The target is the cell division protein ZipA from Roseobacteraceae.

Target sequence: MTEAASKLFLFCGKPASGKSTLAHRLAGSDRTVVIAEDAWLAALFSDQMSAISDYVRCSGKLRDIMGPHIISLLRAGTSVVLDYPANTLKARAWMQGLAKSANAIGELHYLDVADETCKARLRKRNDAGEHPFQLTDAQFDELCSHFVAPTDDEGFQIIVHHQA

Starting binder sequence: QDIIEFLENAIAEVKDNGEDFTAESLEAAFSLFFFLYSKGFGKNGKDPNMTEEERKKFRKKLQKFLEFLQRFMRRFQ

Modelled complex:
């Protein structure tokens, strides 16, 4: 057996950048489990979420229990794909804290895909008649104004993915 | 449980209180927007528990939610 440290896998990228595809692929890795915030919120709290404040309260409760659980998994040698938004410094600081507490590697997958490529993908999905939410280019730009590209000083092992 | 009703409540909350939102409250509202957005564009491309009529309604409401969030966002950008 190698003595390689377990990993906490995180994903950072704009809408339609490919985060879900990459997360799914990594979830198939040996000794790796997925923790998806949306699945857990829905399963545990769907009957308690009727307003924004409920979402904040319920997601806070989830993190309070899942944080220690993730640390325990990592310490036991199990890698974790964390399907939580990692697009802001605040979110990534919390996630790095988990990896650090577990003496695990925080592996951040940064999907550095050009805005025009993401916009084109969104338009293609709309033209396919899938009835998705349609973002204008201006709406895409506004949503992405909260996106913060990761930097080396955050403490992650950063793996950059480009759409050539 | 009714994700459309939840979205309607969120829209009303931003509409009624958005001028009083702190930066943190707007951040939470955008986090909720992205959570709901992922439900409409998840791994399967469609939420299998929604009828076609429900998906159309959800999409329209989600766009309205974003429009209200954008109205108040510039105060903190």
């Amino acid at each position: 057996m190698t003595e390689a440290a377990s990993k906490l896998f995180l994903f950072c990228g704009k809408p339609a950048s490919g985060k879900s595809t990459l997360a799914h692929r990594l979830a198939g890795s040996d000794r790796t489990v997925v923790i998806a915030e949306d699945a857990w919120l829905a399963a545990l709290f769907s009957d308690q979420m009727s307003a924004i404040s409920d979402y904040v309260r319920c997601s806070g409760k989830l993190r309070d229990i899942m944080g220690p659980h993730i640390i325990s998994l990592l310490r036991a040698g199990t890698s974790v794909v964390l399907d939580y938004p990692a697009n802001t410094l605040k979110a990534r600081a919390w996630m790095q804290g988990l990896a650090k507490s577990a003496n695990a590697i925080g592996e951040l997958h940064y999907l550095d895909v050009a805005d025009e490529t993401c916009k084109a993908r969104l338009r293609k999905r709309n033209d396919a008649g899938e009835h998705p939410f349609q973002l204008t280019d201006a709406q895409f730009d506004e949503l992405c104004s909260h996106f913060v590209a990761p930097t080396d000083d955050e403490g992650f092992q950063i793996i950059v993915h480009h759409q050539a | 449980q009714d994700i459309i009703e939840f979205l309607e409540n969120a829209i009303a909350e931003v509409k009624d209180n958005g001028e009083d939102f702190t930066a943190e409250s707007l951040e939470a509202a955008f986090s909720l927007f992205f959570f709901l957005y992922s439900k409409g564009f998840g791994k399967n491309g469609k939420d299998p528990n929604m009828t076609e009529e429900e998906r159309k309604k959800f999409r329209k409401k989600l766009q309205k939610f974003l429009e209200f969030l954008q109205r108040f966002m510039r105060r903190f950008q």

All structures, and all gains, losses and ties in binding, are computed rather than measured.

The first variant, p.Lys43Tyr/p.Gln70His, changes a binder loop lysine that hydrogen-bonds to target His24 and a helix 3 glutamine that rests against target Gln139 and Glu142. Set against the starting design, it is predicted to be an equivalent binder. Tyr43 lies by target Ser20 and hydrogen-bonds to target Asp83, while His70 keeps only Glu142. The exchanged contacts may roughly cancel, and the starting design remains the running best.

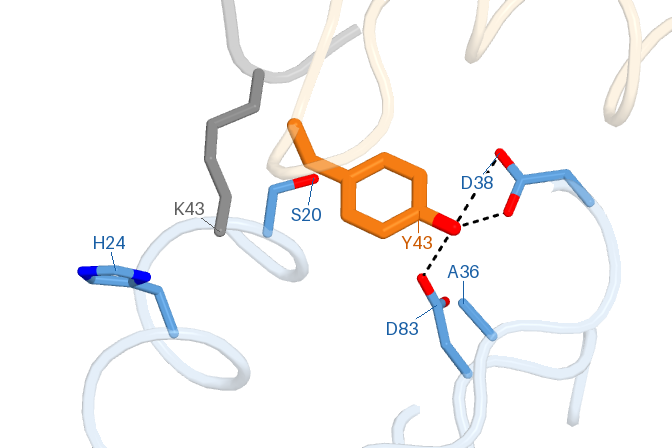
The site of p.Lys43Tyr, with the old side chain in gray, the new one in orange and target residues, including Ser20, His24 and Asp83, in blue. The close-ups each come from a single predicted structure, whose polar contacts are dashed; the text goes by what most predictions agree on, which may be fewer bonds.

The mutation p.Tyr37Arg replaces a helix 2 tyrosine that lies against target Phe133. Its predicted effect on binding is favorable. Arg37 keeps that contact, and elsewhere binder Phe35 reaches target Ala42 and binder Gln70 hydrogen-bonds to the backbone of target Gln139, although contacts with target Leu143 and Pro132 are lost. Arginine can lay its long chain and flat, charged tip against an aromatic ring, which may suit Phe133. This variant becomes the running best.

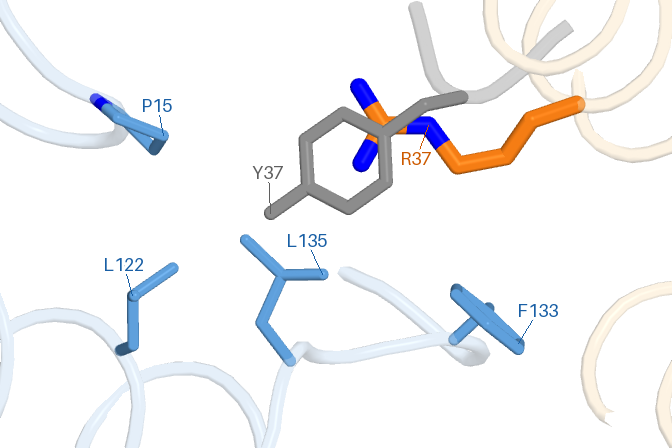
The site of p.Tyr37Arg, with target Pro15, Leu122, Phe133 and Leu135.

In p.Phe35Met, the binder gives up a helix 2 ring that sits among target Asp38, Leu41, Ala42, Met49 and Tyr55. Under this mutation, predicted affinity goes down sharply. Met35 retains only Asp38 and Tyr55, and binder Ser31 also loses touch with Tyr55. Methionine is hydrophobic too, but its narrow, flexible chain probably cannot fill the pocket as a broad ring does. Phe35 stays.

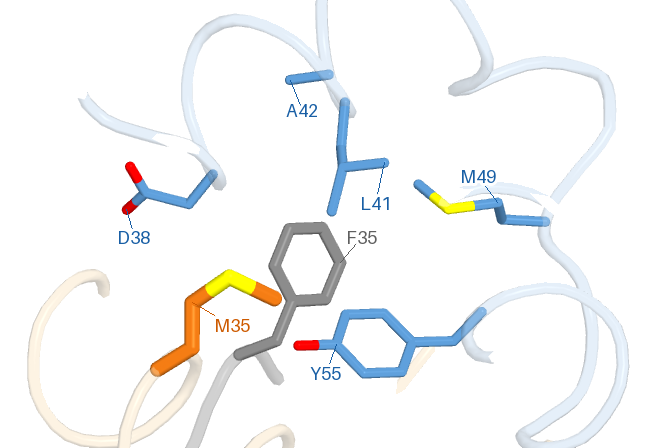
The site of p.Phe35Met, with target Asp38, Leu41, Ala42, Met49 and Tyr55.

The variant p.Phe33Leu/p.Arg74Leu alters a helix 2 residue touching target Phe133 and a helix 3 residue forming a salt bridge with target Glu142. The model suggests that it leaves affinity far lower than before. The binder can no longer be placed reliably on the target, so there are no new contacts to read. Losing either the aromatic pairing or the charge pairing could be responsible, and both mutations are dropped.

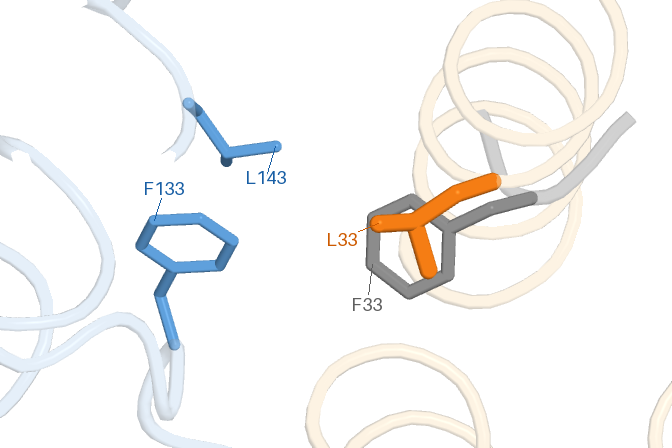
The site of p.Phe33Leu, with target Phe133 and Leu143.

Next comes p.Glu13Lys/p.Leu66Val. Glu13, in binder helix 1, touches target Ile52 and hydrogen-bonds to its backbone, while Leu66, in helix 3, meets target Phe133 and Gln139. As far as predicted binding goes, the pair is highly detrimental, and no dependable complex emerges. Lysine cannot accept a hydrogen bond as glutamate can, and valine is shorter than leucine and less suited to a helix. Either could explain the loss, and neither is kept.

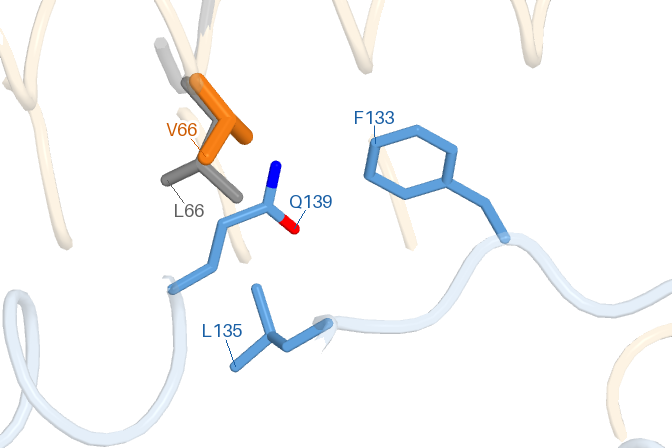
The site of p.Leu66Val, with target Phe133, Leu135 and Gln139.

The variant p.Phe35Tyr/p.Gln70Met changes the binder ring in the pocket by target Tyr55, along with the glutamine that touches target Glu142 and hydrogen-bonds to the backbone of Gln139. Set against the running best, it is predicted to be a stronger binder. Tyr35 preserves all of the ring's contacts. Met70 gives up the hydrogen bond but extends to target Leu143, while still touching Gln139 and Glu142. The added nonpolar contact may help, as may a hydroxyl in a pocket with a polar edge, but their shares cannot be separated. Both mutations enter the running best.

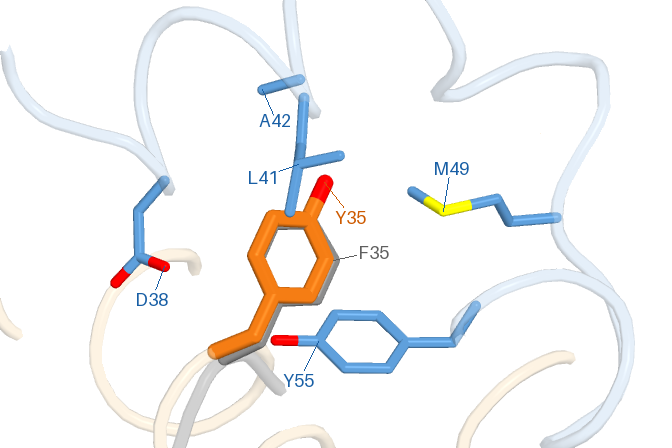
The site of p.Phe35Tyr, with target Asp38, Leu41, Ala42, Met49 and Tyr55.

In p.Phe6Gln/p.Phe41Glu/p.Leu66Phe, binder Phe6 in helix 1 starts out against target Met49, Ser50 and Ala51, binder Phe41 against target Pro132, and binder Leu66 against target Phe133 and Gln139. The predicted effect on binding is detrimental. Gln6 hydrogen-bonds to the backbone of target Ser46 but, of its former partners, keeps only Met49. Glu41 still touches Pro132, and Phe66 adds target Leu135. Trading rings for polar groups may cost more than the new contacts return, or Phe66 may fit poorly. The running best is unchanged.

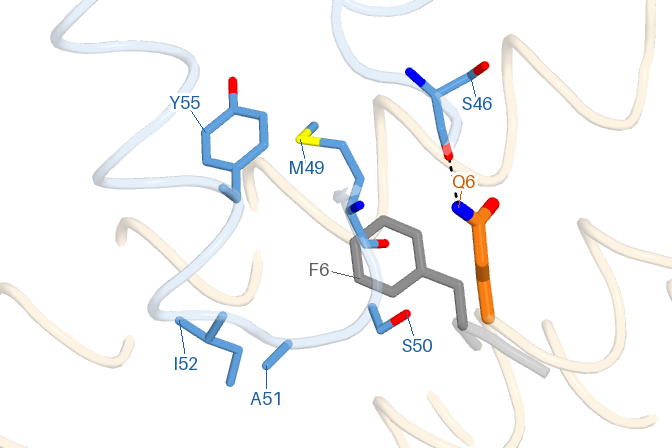
The site of p.Phe6Gln, with target Ser46, Met49, Ser50 and Ala51.

The variant p.Gln1Met/p.Asn44Val changes the binder's first residue and a loop residue after helix 2, neither of which has a lasting contact with the target. Under these mutations, predicted affinity goes down steeply. Met1 reaches target Ser50, and Val44 forms no regular contact, so the contacts do not explain the drop. Asparagine can adopt backbone angles that valine resists, and the loop may depend on them. The variant is set aside.

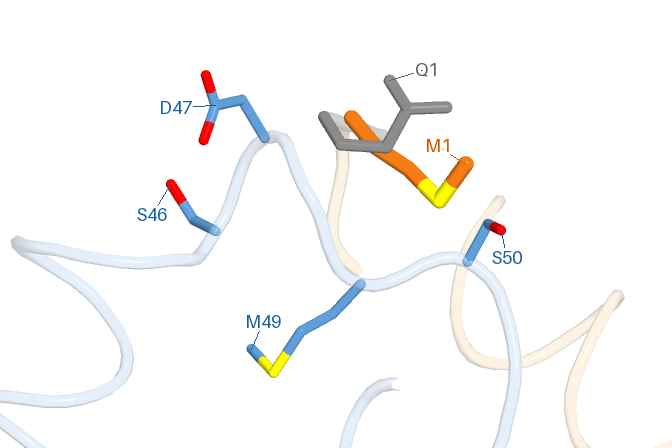
The site of p.Gln1Met, with target Ser46, Asp47, Met49 and Ser50.

With p.Glu13Lys/p.Tyr35Glu, the binder changes both its hydrogen-bond partner for the backbone of target Ile52 and its ring in the Tyr55 pocket. The model suggests that affinity ends up far lower than before, and it finds no convincing arrangement of the two chains. Glu35 would put a negative charge in a largely nonpolar pocket, close to target Asp38. However, Lys13 also appeared in an earlier variant with a large predicted loss, so the blame cannot be assigned. Neither mutation is carried forward.

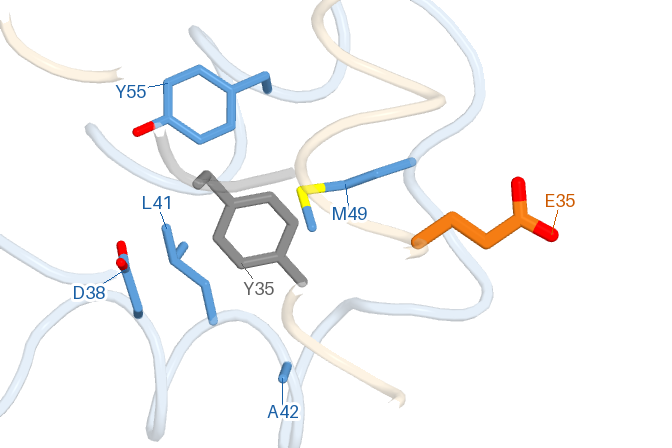
The site of p.Tyr35Glu, with the variant laid onto the earlier design's pose beside target Asp38, Leu41, Ala42, Met49 and Tyr55.

The variant p.Leu32Phe/p.Leu66Phe enlarges two binder leucines, one in helix 2 against target Ile52 and Tyr55, the other against target Phe133 and Gln139. For predicted binding, the combination is detrimental. Phe32 adds target Met49 and Ala51, and Phe66 again adds Leu135, but binder Phe6 loses target Ala51 and binder Phe30 loses target Leu143. The larger rings may displace their neighbors, showing how a residue can touch more of the target without improving the overall fit. Both leucines stay.

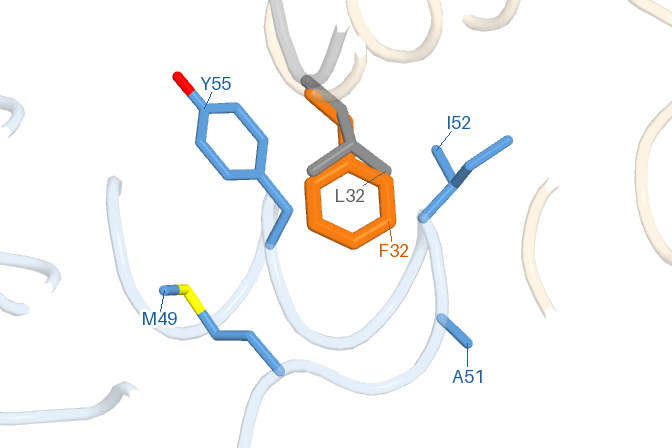
The site of p.Leu32Phe, with target Met49, Ala51, Ile52 and Tyr55.

The mutation p.Gln1Met is now made alone, at the binder terminus that has no persistent target contact. Set against the running best, this variant is predicted to bind about equally well. Met1 makes no lasting contact either. Because it is tolerated here, the earlier loss with p.Gln1Met/p.Asn44Val points to Val44, or to the combination. The running best keeps Gln1.

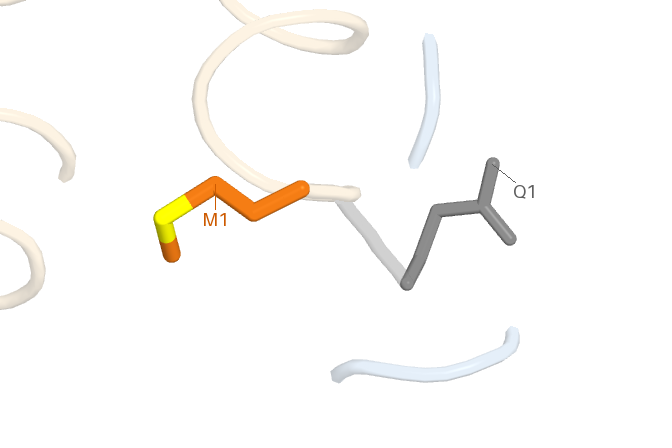
The site of p.Gln1Met, with the old binder laid onto the new pose and no target residue near enough to be drawn.

Another single mutation, p.Leu66His, replaces the binder leucine lying against target Phe133 and Gln139. Its predicted effect on binding is strongly detrimental, and the binder's placement becomes uncertain. A polar ring is probably a poor substitute in this sheltered position. Since the variants carrying valine or phenylalanine here also fared worse, albeit with other mutations, both the shape and the hydrophobicity of leucine may matter. Leu66 is retained.

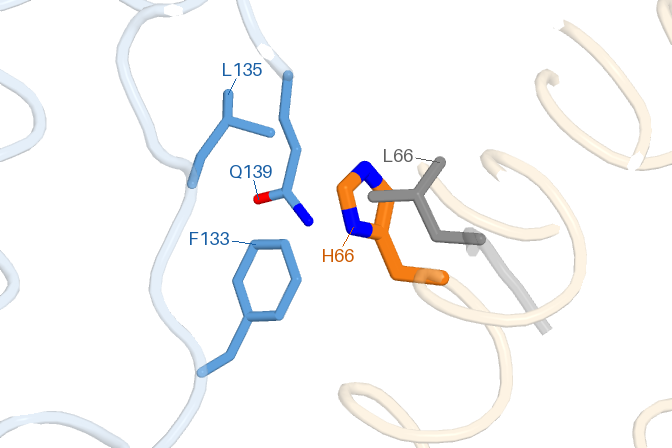
The site of p.Leu66His, with target Phe133, Leu135 and Gln139.

The variant p.Glu27Lys/p.Leu32Pro/p.Gln77Met changes binder Leu32, which lies against target Ile52 and Tyr55, together with binder Glu27 and Gln77, which only graze target Thr88 and His146, respectively. Under these mutations, predicted affinity goes down greatly, and no trustworthy complex is obtained. Proline is the likeliest cause, since it lacks the backbone hydrogen that helix 2 needs for regular hydrogen bonding, although the other changes are not cleared. All three are discarded.

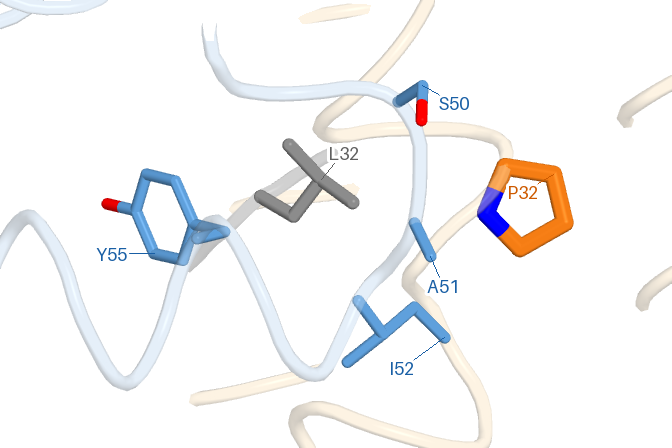
The site of p.Leu32Pro, with the variant laid onto the earlier design's pose beside target Ser50, Ala51, Ile52 and Tyr55.

In p.Ala10Val/p.Leu32Arg, a binder helix 1 alanine that just brushes target Ile52 is changed along with the leucine against Ile52 and Tyr55. The model suggests that this leaves affinity much lower than before, with no well-defined binding position. Arg32 would bring a charge into a hydrophobic cluster, a plausible cause that this pair alone cannot establish. The running best stands.

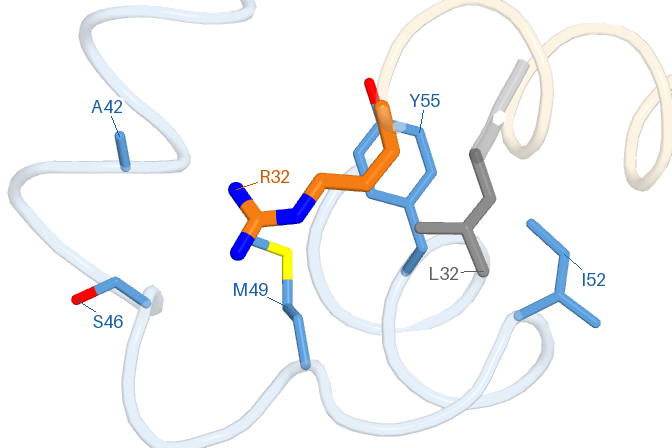
The site of p.Leu32Arg, with target Met49, Ile52 and Tyr55.

The variant p.Ala10Val/p.Ser25Thr/p.Lys39Met combines the same change beside target Ile52 with two in binder helix 2, where Ser25 has no regular target contact and Lys39 touches target Ala42. As far as predicted binding goes, the set is beneficial. Val10 rests against target Ala51 and Ile52, Thr25 just reaches Ile52, and Met39 contacts target Asp38 as well as Ala42. Modest additions of nonpolar surface may fill gaps, though no single mutation can take the credit. The presence of Val10 here also strengthens the case against Arg32. All three mutations are kept.

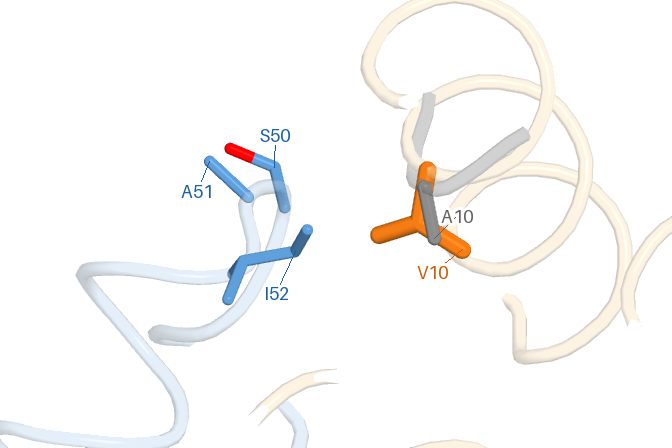
The site of p.Ala10Val, with target Ser50, Ala51 and Ile52.

This design, p.Ala10Val/p.Ser25Thr/p.Phe35Tyr/p.Tyr37Arg/p.Lys39Met/p.Gln70Met relative to the start, is the best overall. It is predicted to bind far better than the starting design, and its interface is modelled with confidence.

Final binder sequence: QDIIEFLENVIAEVKDNGEDFTAETLEAAFSLFFYLRSMGFGKNGKDPNMTEEERKKFRKKLQKFLEFLMRFMRRFQ

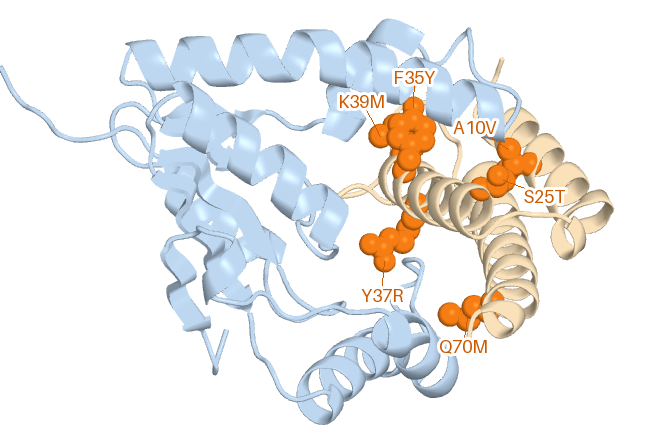
The whole final complex, with the target in pale blue, the binder in pale orange and side chains that differ from the start as orange spheres.

The predictions favor a binder that covers two largely hydrophobic regions of ZipA. At the first, the pocket of target Asp38, Leu41, Ala42, Met49 and Tyr55 takes an aromatic ring from binder position 35, with Met39 at its edge. Binder Phe6, Val10 and Leu32 cover the adjoining target surface around Ala51 and Ile52, and binder Glu13 hydrogen-bonds to the Ile52 backbone. At the second, target Phe133 is surrounded by binder Phe33, Arg37, Phe41 and Leu66, with arginine preferred to tyrosine at 37. Nearby, binder Met70 reaches target Leu143, and binder Arg74 pairs with target Glu142.

The clearest changes to avoid, each tested alone, are methionine at binder position 35 and histidine at 66. Combined mutations also argue against glutamate at 35, lysine at 13, valine at 44, phenylalanine, proline or arginine at 32, and valine or phenylalanine at 66. Overall, the predictions favor keeping the central rings and leucines and adding modest nonpolar surface around them.